Biochemist: The target is an ankyrin repeat domain-containing protein: MTALDLAALRRLAENGNEDAANRLAELAAERGDLEELRLLVDEGNEDAANRLAELAAQRGDLEELRLLVDEGNEEAANRLAELAAQRGDVEELKRLVDEGNDVAATLLTKLIRDTN

The starting minibinder is: SARSRAEVARLFAAIDEAFERAAGDPAARDFIADLARHVLRVHNARRRGELPPPGEGSVILLEYGDRRLPFRTDVPSFEELLAQFRRRVDAVL

Here is the predicted structure of the unmutated complex.
Amino acid sequence: MTALDLAALRRLAENGNEDAANRLAELAAERGDLEELRLLVDEGNEDAANRLAELAAQRGDLEELRLLVDEGNEEAANRLAELAAQRGDVEELKRLVDEGNDVAATLLTKLIRDTN
Amino acid sequence: SARSRAEVARLFAAIDEAFERAAGDPAARDFIADLARHVLRVHNARRRGELPPPGEGSVILLEYGDRRLPFRTDVPSFEELLAQFRRRVDAVL
Repeated sequence: MTALDLAALRRLAENGNEDAANRLAELAAERGDLEELRLLVDEGNEDAANRLAELAAQRGDLEELRLLVDEGNEEAANRLAELAAQRGDVEELKRLVDEGNDVAATLLTKLIRDTN
Repeated sequence: SARSRAEVARLFAAIDEAFERAAGDPAARDFIADLARHVLRVHNARRRGELPPPGEGSVILLEYGDRRLPFRTDVPSFEELLAQFRRRVDAVL
């Protein structure tokens, strides 16, 4: 991807082209650029949100995952539930269950069984 | 919502109590874990309007040792769901 091609994608995305925004999100994810993904999320790109959730989970970035959950991203909620379960964070799992996340429900009941 | 949080809190309190009552009983504890998972999933599905229609397909079988015990998934209210959870726990303790 040349610098000229990237500039063209950015101009298209700025003008509301969803395919261009999705390609920018893909490129940012390949570079591990969470900051650029966050910018695309803030502009409303759902593909960027899913990619940001995946990368944040891989890096253990709970703060970013929580922001995405607050914004309604289901992939982030699933990933946050998995990390919370690994850490034994019952309160995080309870919050996710209250928000309707079924992965958190499964993991929380298992965690309660194992520790009670 | 405040109502949702209160209902979830009541489910967790009942689940915690059930595990305490089943201390030292691996078969009961396995059953309670499976029951609790389904209760929470039905709670979420009911809130989303996604319950199965009434009938044979709305009853699942939960394992308890060598036995299979029924659990109804077509429960129309939170109170009926919580009551079913408690009844199924009482049946194995």

Structural biologist: Every structure and binding outcome here is computed, not measured.

Biochemist: How does R5A, in the binder's first helix, alter target recognition?

Structural biologist: Predicted recognition worsens, so the start remains the incumbent. Neither design has a reliable placement on the target, so contacts cannot explain the cost of removing this arginine.

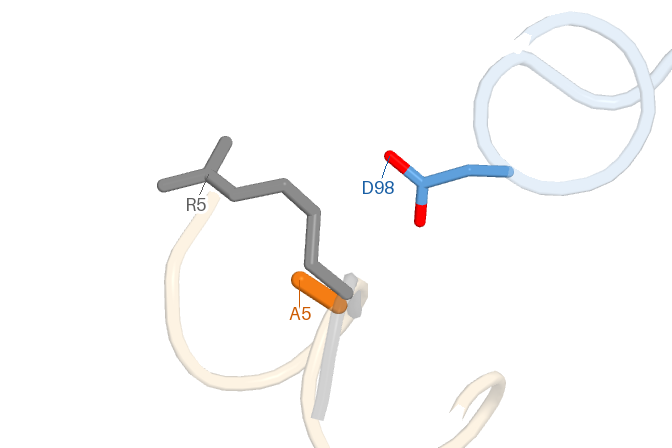
R5A near target Asp98, with the old side chain gray, the new one orange and target residues blue. In every panel, a dashed line is a polar contact in that particular model; a bond that most other predictions lack is treated as absent in the text.

Biochemist: How does L40N, in the second helix, stack up against the incumbent?

Structural biologist: Far ahead on predicted binding, and it becomes the incumbent. The binder now adopts a well-defined pose, with its Asn40 against target Ala105. This spot may suit a compact polar amide better than a greasy leucine.

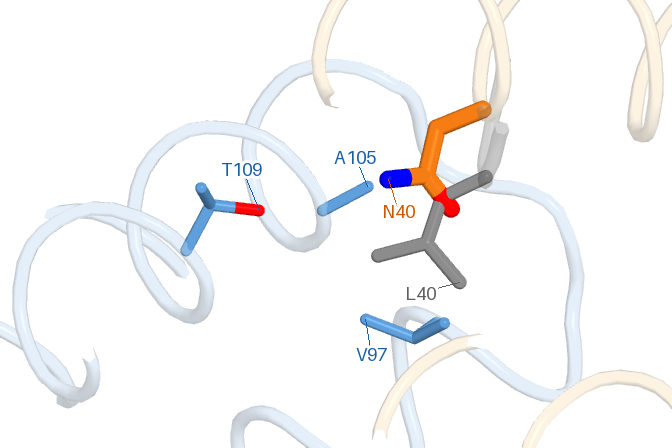
L40N with target Val97, Ala105 and Thr109.

Biochemist: With N40E, is binding tightened or loosened?

Structural biologist: Greatly loosened, by the look of the prediction. Binder Asn40 rests against target Ala105, whereas the glutamate mutant has no dependable pose. Extra length or charge could be responsible, and Asn40 stays.

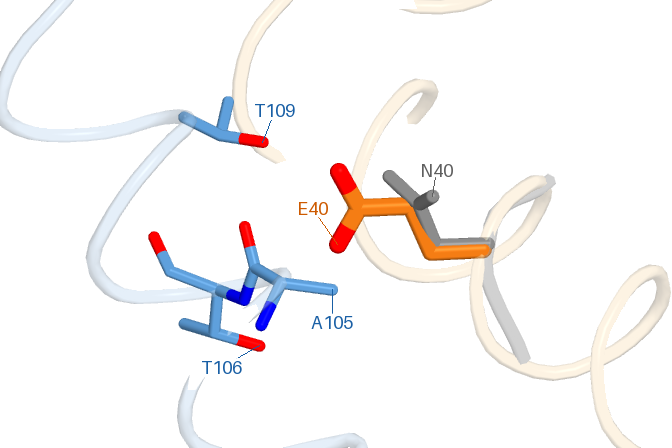
N40E overlaid on the earlier pose, with target Ala105, Thr106 and Thr109.

Biochemist: Consider I15R with R47F. Does the pair raise, lower or preserve binding?

Structural biologist: It sharply lowers predicted binding, leaving the placement uncertain. In the incumbent, binder Ile15 only grazes target Thr109, while Arg47, on the binder's second helix, hydrogen-bonds to the backbone of target Val97 and Asp98. Phenylalanine cannot make those bonds, though either replacement could be at fault.

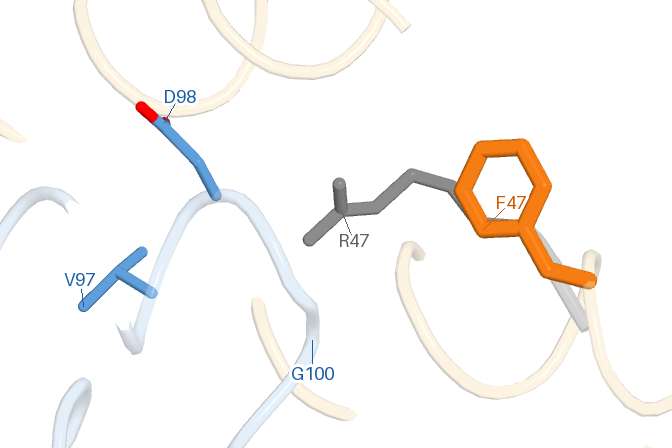
R47F overlaid on the earlier pose, with target Val97, Asp98 and Gly100.

Biochemist: Is F19L harmful or helpful?

Structural biologist: Very harmful, the prediction suggests. Phe19, on the binder's first helix, lies against target Thr109, Arg113 and Asn116. With leucine no convincing complex emerges, perhaps because it cannot cover that surface as the flat ring does.

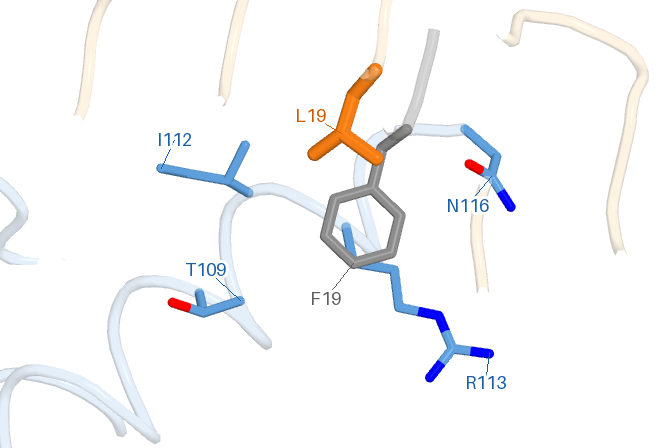
F19L with target Thr109, Ile112, Arg113 and Asn116.

Biochemist: How does N40K alter recognition?

Structural biologist: Predicted recognition worsens greatly, and the pose that sets binder Asn40 against target Ala105 is no longer secure. Leucine, glutamate and lysine all fare poorly, so I infer a preference for something short, polar and uncharged.

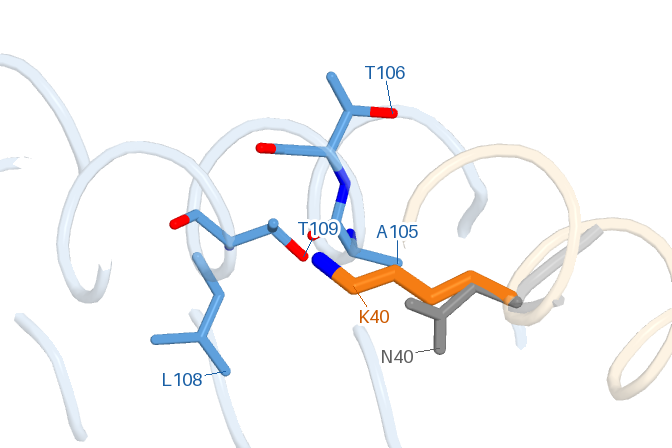
N40K overlaid on the earlier pose, with target Ala105, Thr106, Leu108 and Thr109.

Biochemist: How does the mutant with A9Q and R41F compare with the incumbent?

Structural biologist: It is ahead on predicted binding, and both replacements carry forward. Binder Ala9 has no lasting contact, but the longer Gln9 reaches target Lys94, leaning on it and forming a hydrogen bond. Binder Arg41 only brushes target Asp102, and Phe41 has no steady partner. Binder Val8 also gains contact with target Lys94 and Asp98, and binder Arg47 settles against Asp98 as binder Arg5 leaves it. The two replacements' contributions cannot be separated here.

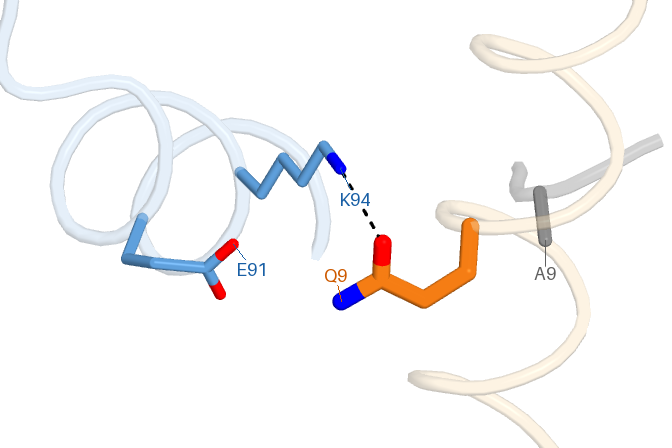
A9Q with target Glu91 and Lys94.

Biochemist: Do F12E and E20R together tighten or loosen binding?

Structural biologist: They loosen it greatly in the prediction, which yields no trustworthy pose. Binder Phe12 sits among target Val97, Leu108 and Ile112, while binder Glu20 just skims target Asn116. A carboxylate would plausibly be costly in that hydrophobic patch, but E20R may contribute too.

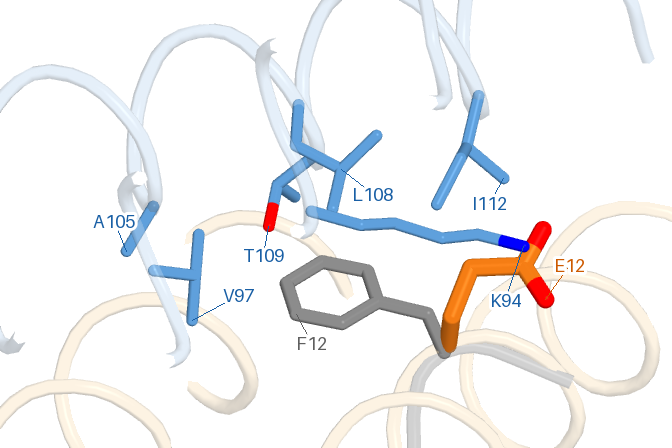
F12E with target residues including Val97, Leu108 and Ile112.

Biochemist: Consider I15T with R47V. What happens to binding?

Structural biologist: Predicted binding falls steeply, with no settled placement. The incumbent's Ile15 is only marginally in touch with target Ile112, whereas its Arg47 bonds to the backbone of target Val97 and Asp98 and forms a salt bridge with Asp98. Valine offers neither reach nor charge. Still, both Arg47 mutants also change Ile15, so the blame is unresolved.

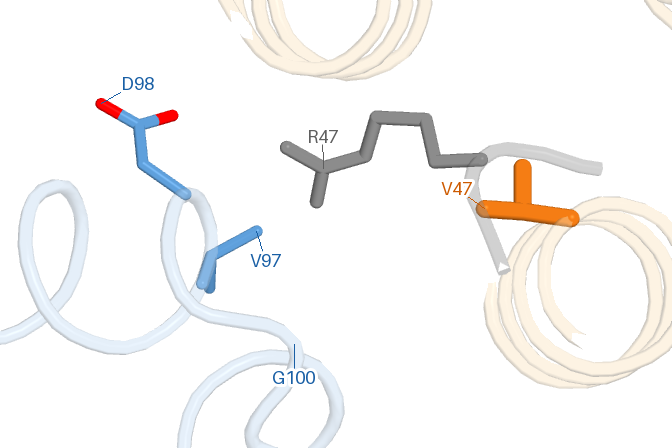
R47V with target Val97, Asp98 and Gly100.

Biochemist: Is F12I with D16L harmful or helpful?

Structural biologist: Very harmful, as modelled, and the pose becomes unreliable. The binder gives up both the Phe12 ring in the hydrophobic patch and Asp16, which touches target Ile112 and hydrogen-bonds to target Asn116. Hydrophobicity alone seems insufficient, though either loss could explain it.

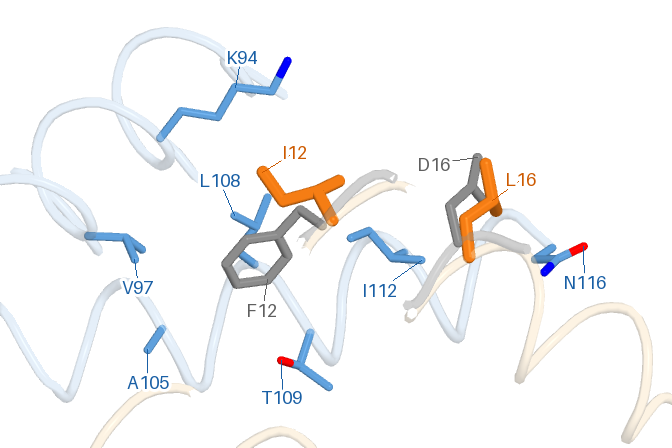
F12I and D16L with target residues including Val97, Leu108, Ile112 and Asn116.

Biochemist: How does Q9R alter recognition?

Structural biologist: Predicted recognition worsens, so Gln9 stays. Its hydrogen bond and packing with target Lys94 disappear, and binder Arg9 finds no stable partner, possibly because the two positive charges repel.

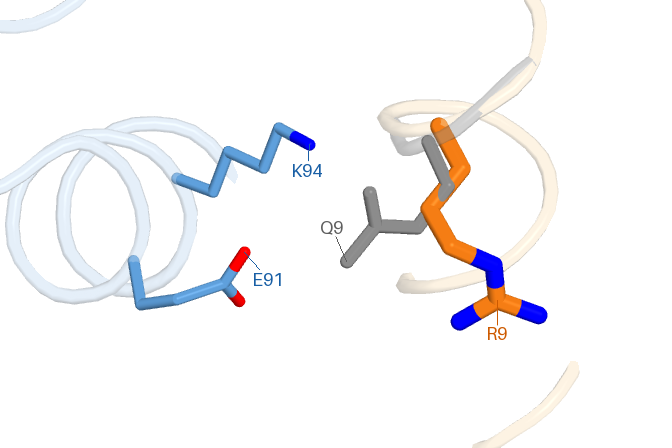
Q9R with target Glu91 and Lys94.

Biochemist: How does D16M stack up against the incumbent?

Structural biologist: Far behind on predicted binding. Methionine keeps the contact with target Ile112 but loses the hydrogen bond to target Asn116. Binder Phe19 also parts from Asn116, and binder Arg29 stops nestling against target Arg113. New contacts, from binder Glu20 to Asn116 and from binder Asn40 to target Thr109, apparently fail to compensate. Aspartate's polar bond may help seat this end of the helix.

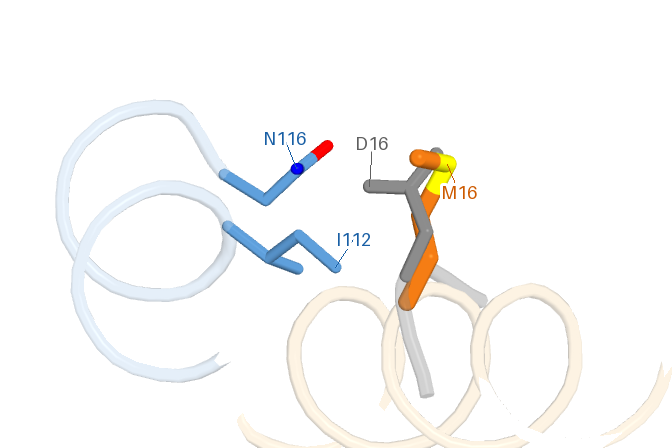
D16M with target Ile112 and Asn116.

Biochemist: With Q9E and E20W, is binding tightened or loosened?

Structural biologist: Tightened, according to the prediction, making this the incumbent. Binder Glu9 stays against target Lys94 and trades glutamine's hydrogen bond for a salt bridge, despite the like charge of target Glu91 nearby. Binder Arg5 gains a salt bridge to Glu91 and contact with Lys94. Binder Trp20, like the glutamate before it, merely grazes target Asn116, which binder Phe19 no longer contacts.

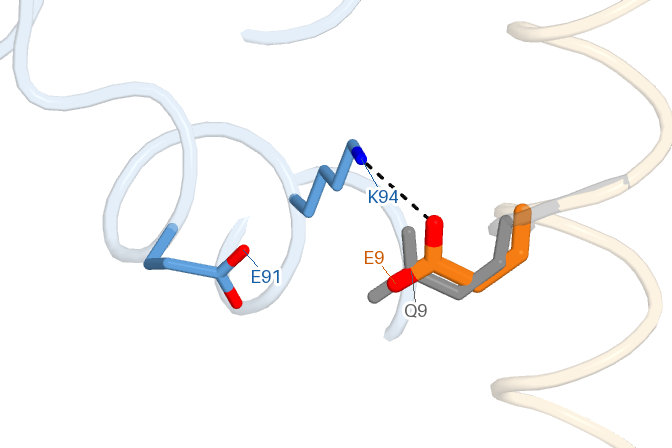
Q9E with target Glu91 and Lys94.

Biochemist: Consider the reversal W20E. Does it raise, lower or preserve binding?

Structural biologist: It roughly preserves predicted binding, so the incumbent keeps Trp20. Either side chain scarcely meets target Asn116. Binder Phe19 regains Asn116, while binder Arg48 loses its bond to the backbone of target Gly100. With tryptophan dispensable, the preceding gain appears to come from Q9E.

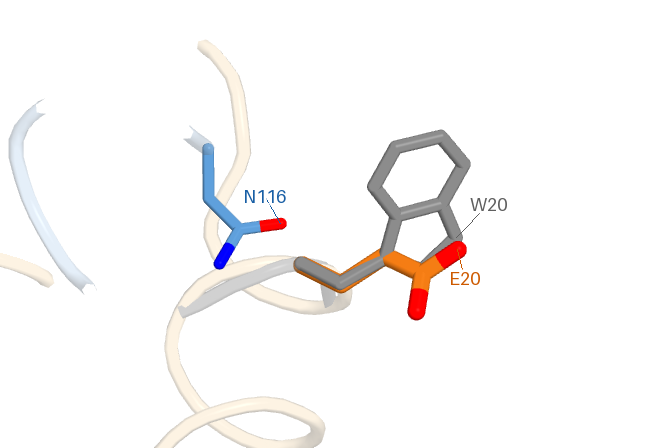
W20E with target Asn116.

Biochemist: Is V8T harmful or helpful?

Structural biologist: Harmful, in the prediction. Binder Val8 lies against target Val97 and Asp98. Threonine keeps the Val97 contact and hydrogen-bonds to Asp98, but binder Arg5 loses touch with target Lys94. The new bond may not repay the cost of stripping water from a hydroxyl and losing a methyl group's packing.

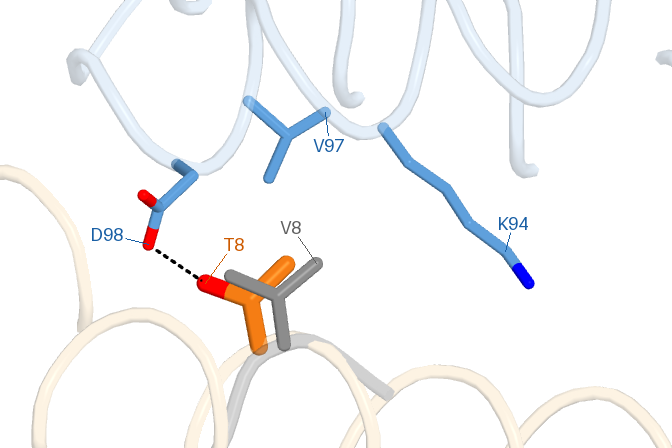
V8T with target Lys94, Val97 and Asp98.

Biochemist: How does F19W alter recognition?

Structural biologist: Predicted recognition worsens greatly. Binder Phe19 fits against target Thr109 and Arg113, but the tryptophan mutant cannot be placed with assurance. Since the smaller leucine also fares badly, the site seems to select for phenylalanine's size and shape.

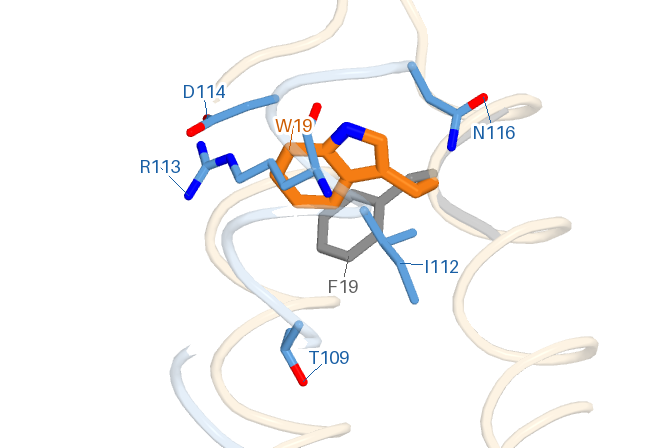
F19W overlaid on the earlier pose, with target residues including Thr109, Ile112 and Arg113.

Biochemist: How does F12V with R48N compare with the incumbent?

Structural biologist: Far behind on predicted binding. Binder Phe12 spans target Val97, Ala105, Leu108 and Ile112, whereas valine meets only target Lys94. Binder Asn48 lacks arginine's bond to the backbone of target Gly100. The binder's Arg5 also loses target Lys94, and its Arg47 the backbone of Val97, although its Ile15 and Asn40 gain target Ile112 and Thr109, respectively. Both shorter side chains probably lack reach, and neither can be singled out.

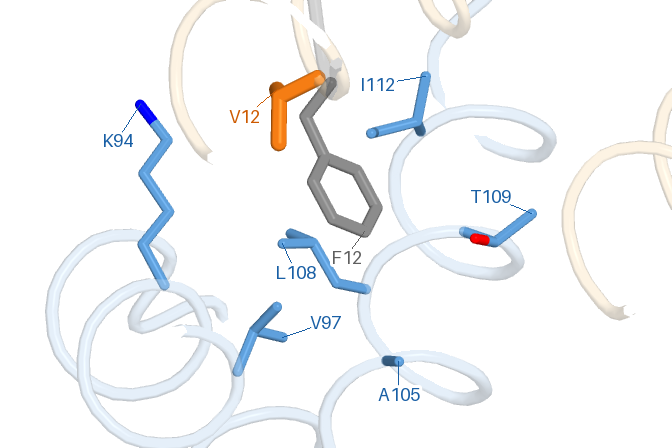
F12V with target residues including Lys94, Val97, Ala105, Leu108 and Ile112.

Biochemist: Which design is best overall?

Structural biologist: The one carrying A9E, E20W, L40N and R41F relative to the start. Its predicted binding is far better, and its interface is confidently modelled: SARSRAEVERLFAAIDEAFWRAAGDPAARDFIADLARHVNFVHNARRRGELPPPGEGSVILLEYGDRRLPFRTDVPSFEELLAQFRRRVDAVL

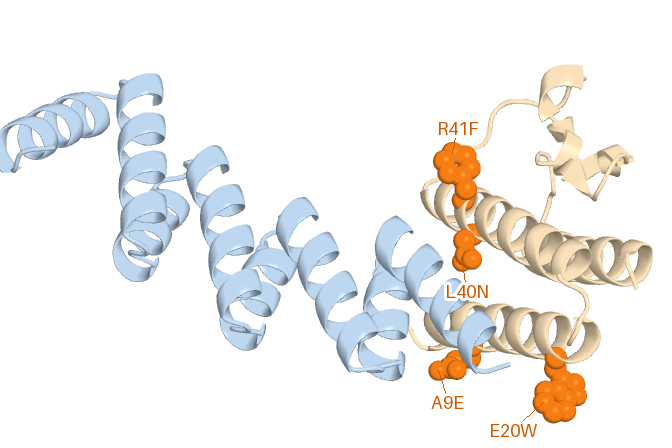
The final complex, with the target pale blue, the binder pale orange and side chains that differ from the start as orange spheres.

Biochemist: What does this target want from a binder?

Structural biologist: On the binder's first helix, the predictions favor Phe12 over the hydrophobic patch of target Val97, Ala105, Leu108 and Ile112, Phe19 against target Thr109 and Arg113, and a nonpolar Val8 beside Val97. Polar partners surround them: binder Arg5, Glu9 and Asp16 pair with target Glu91, Lys94 and Asn116, respectively.

On the second helix, they favor a compact, neutral Asn40 against target Ala105, with the long Arg47 and Arg48 reaching the target backbone at Val97, Asp98 and Gly100. The evidence for binder positions 12, 47 and 48 comes only from paired replacements. Binder Ser4, Arg29, Asp30 and Asn44 add polar contacts whose importance is untested, while position 20 accepts glutamate or tryptophan.

The predictions argue against leucine or long charged residues at binder position 40, a positive charge at 9, a hydroxyl at 8, a hydrophobic substitute at 16, and resizing either of the interface phenylalanines.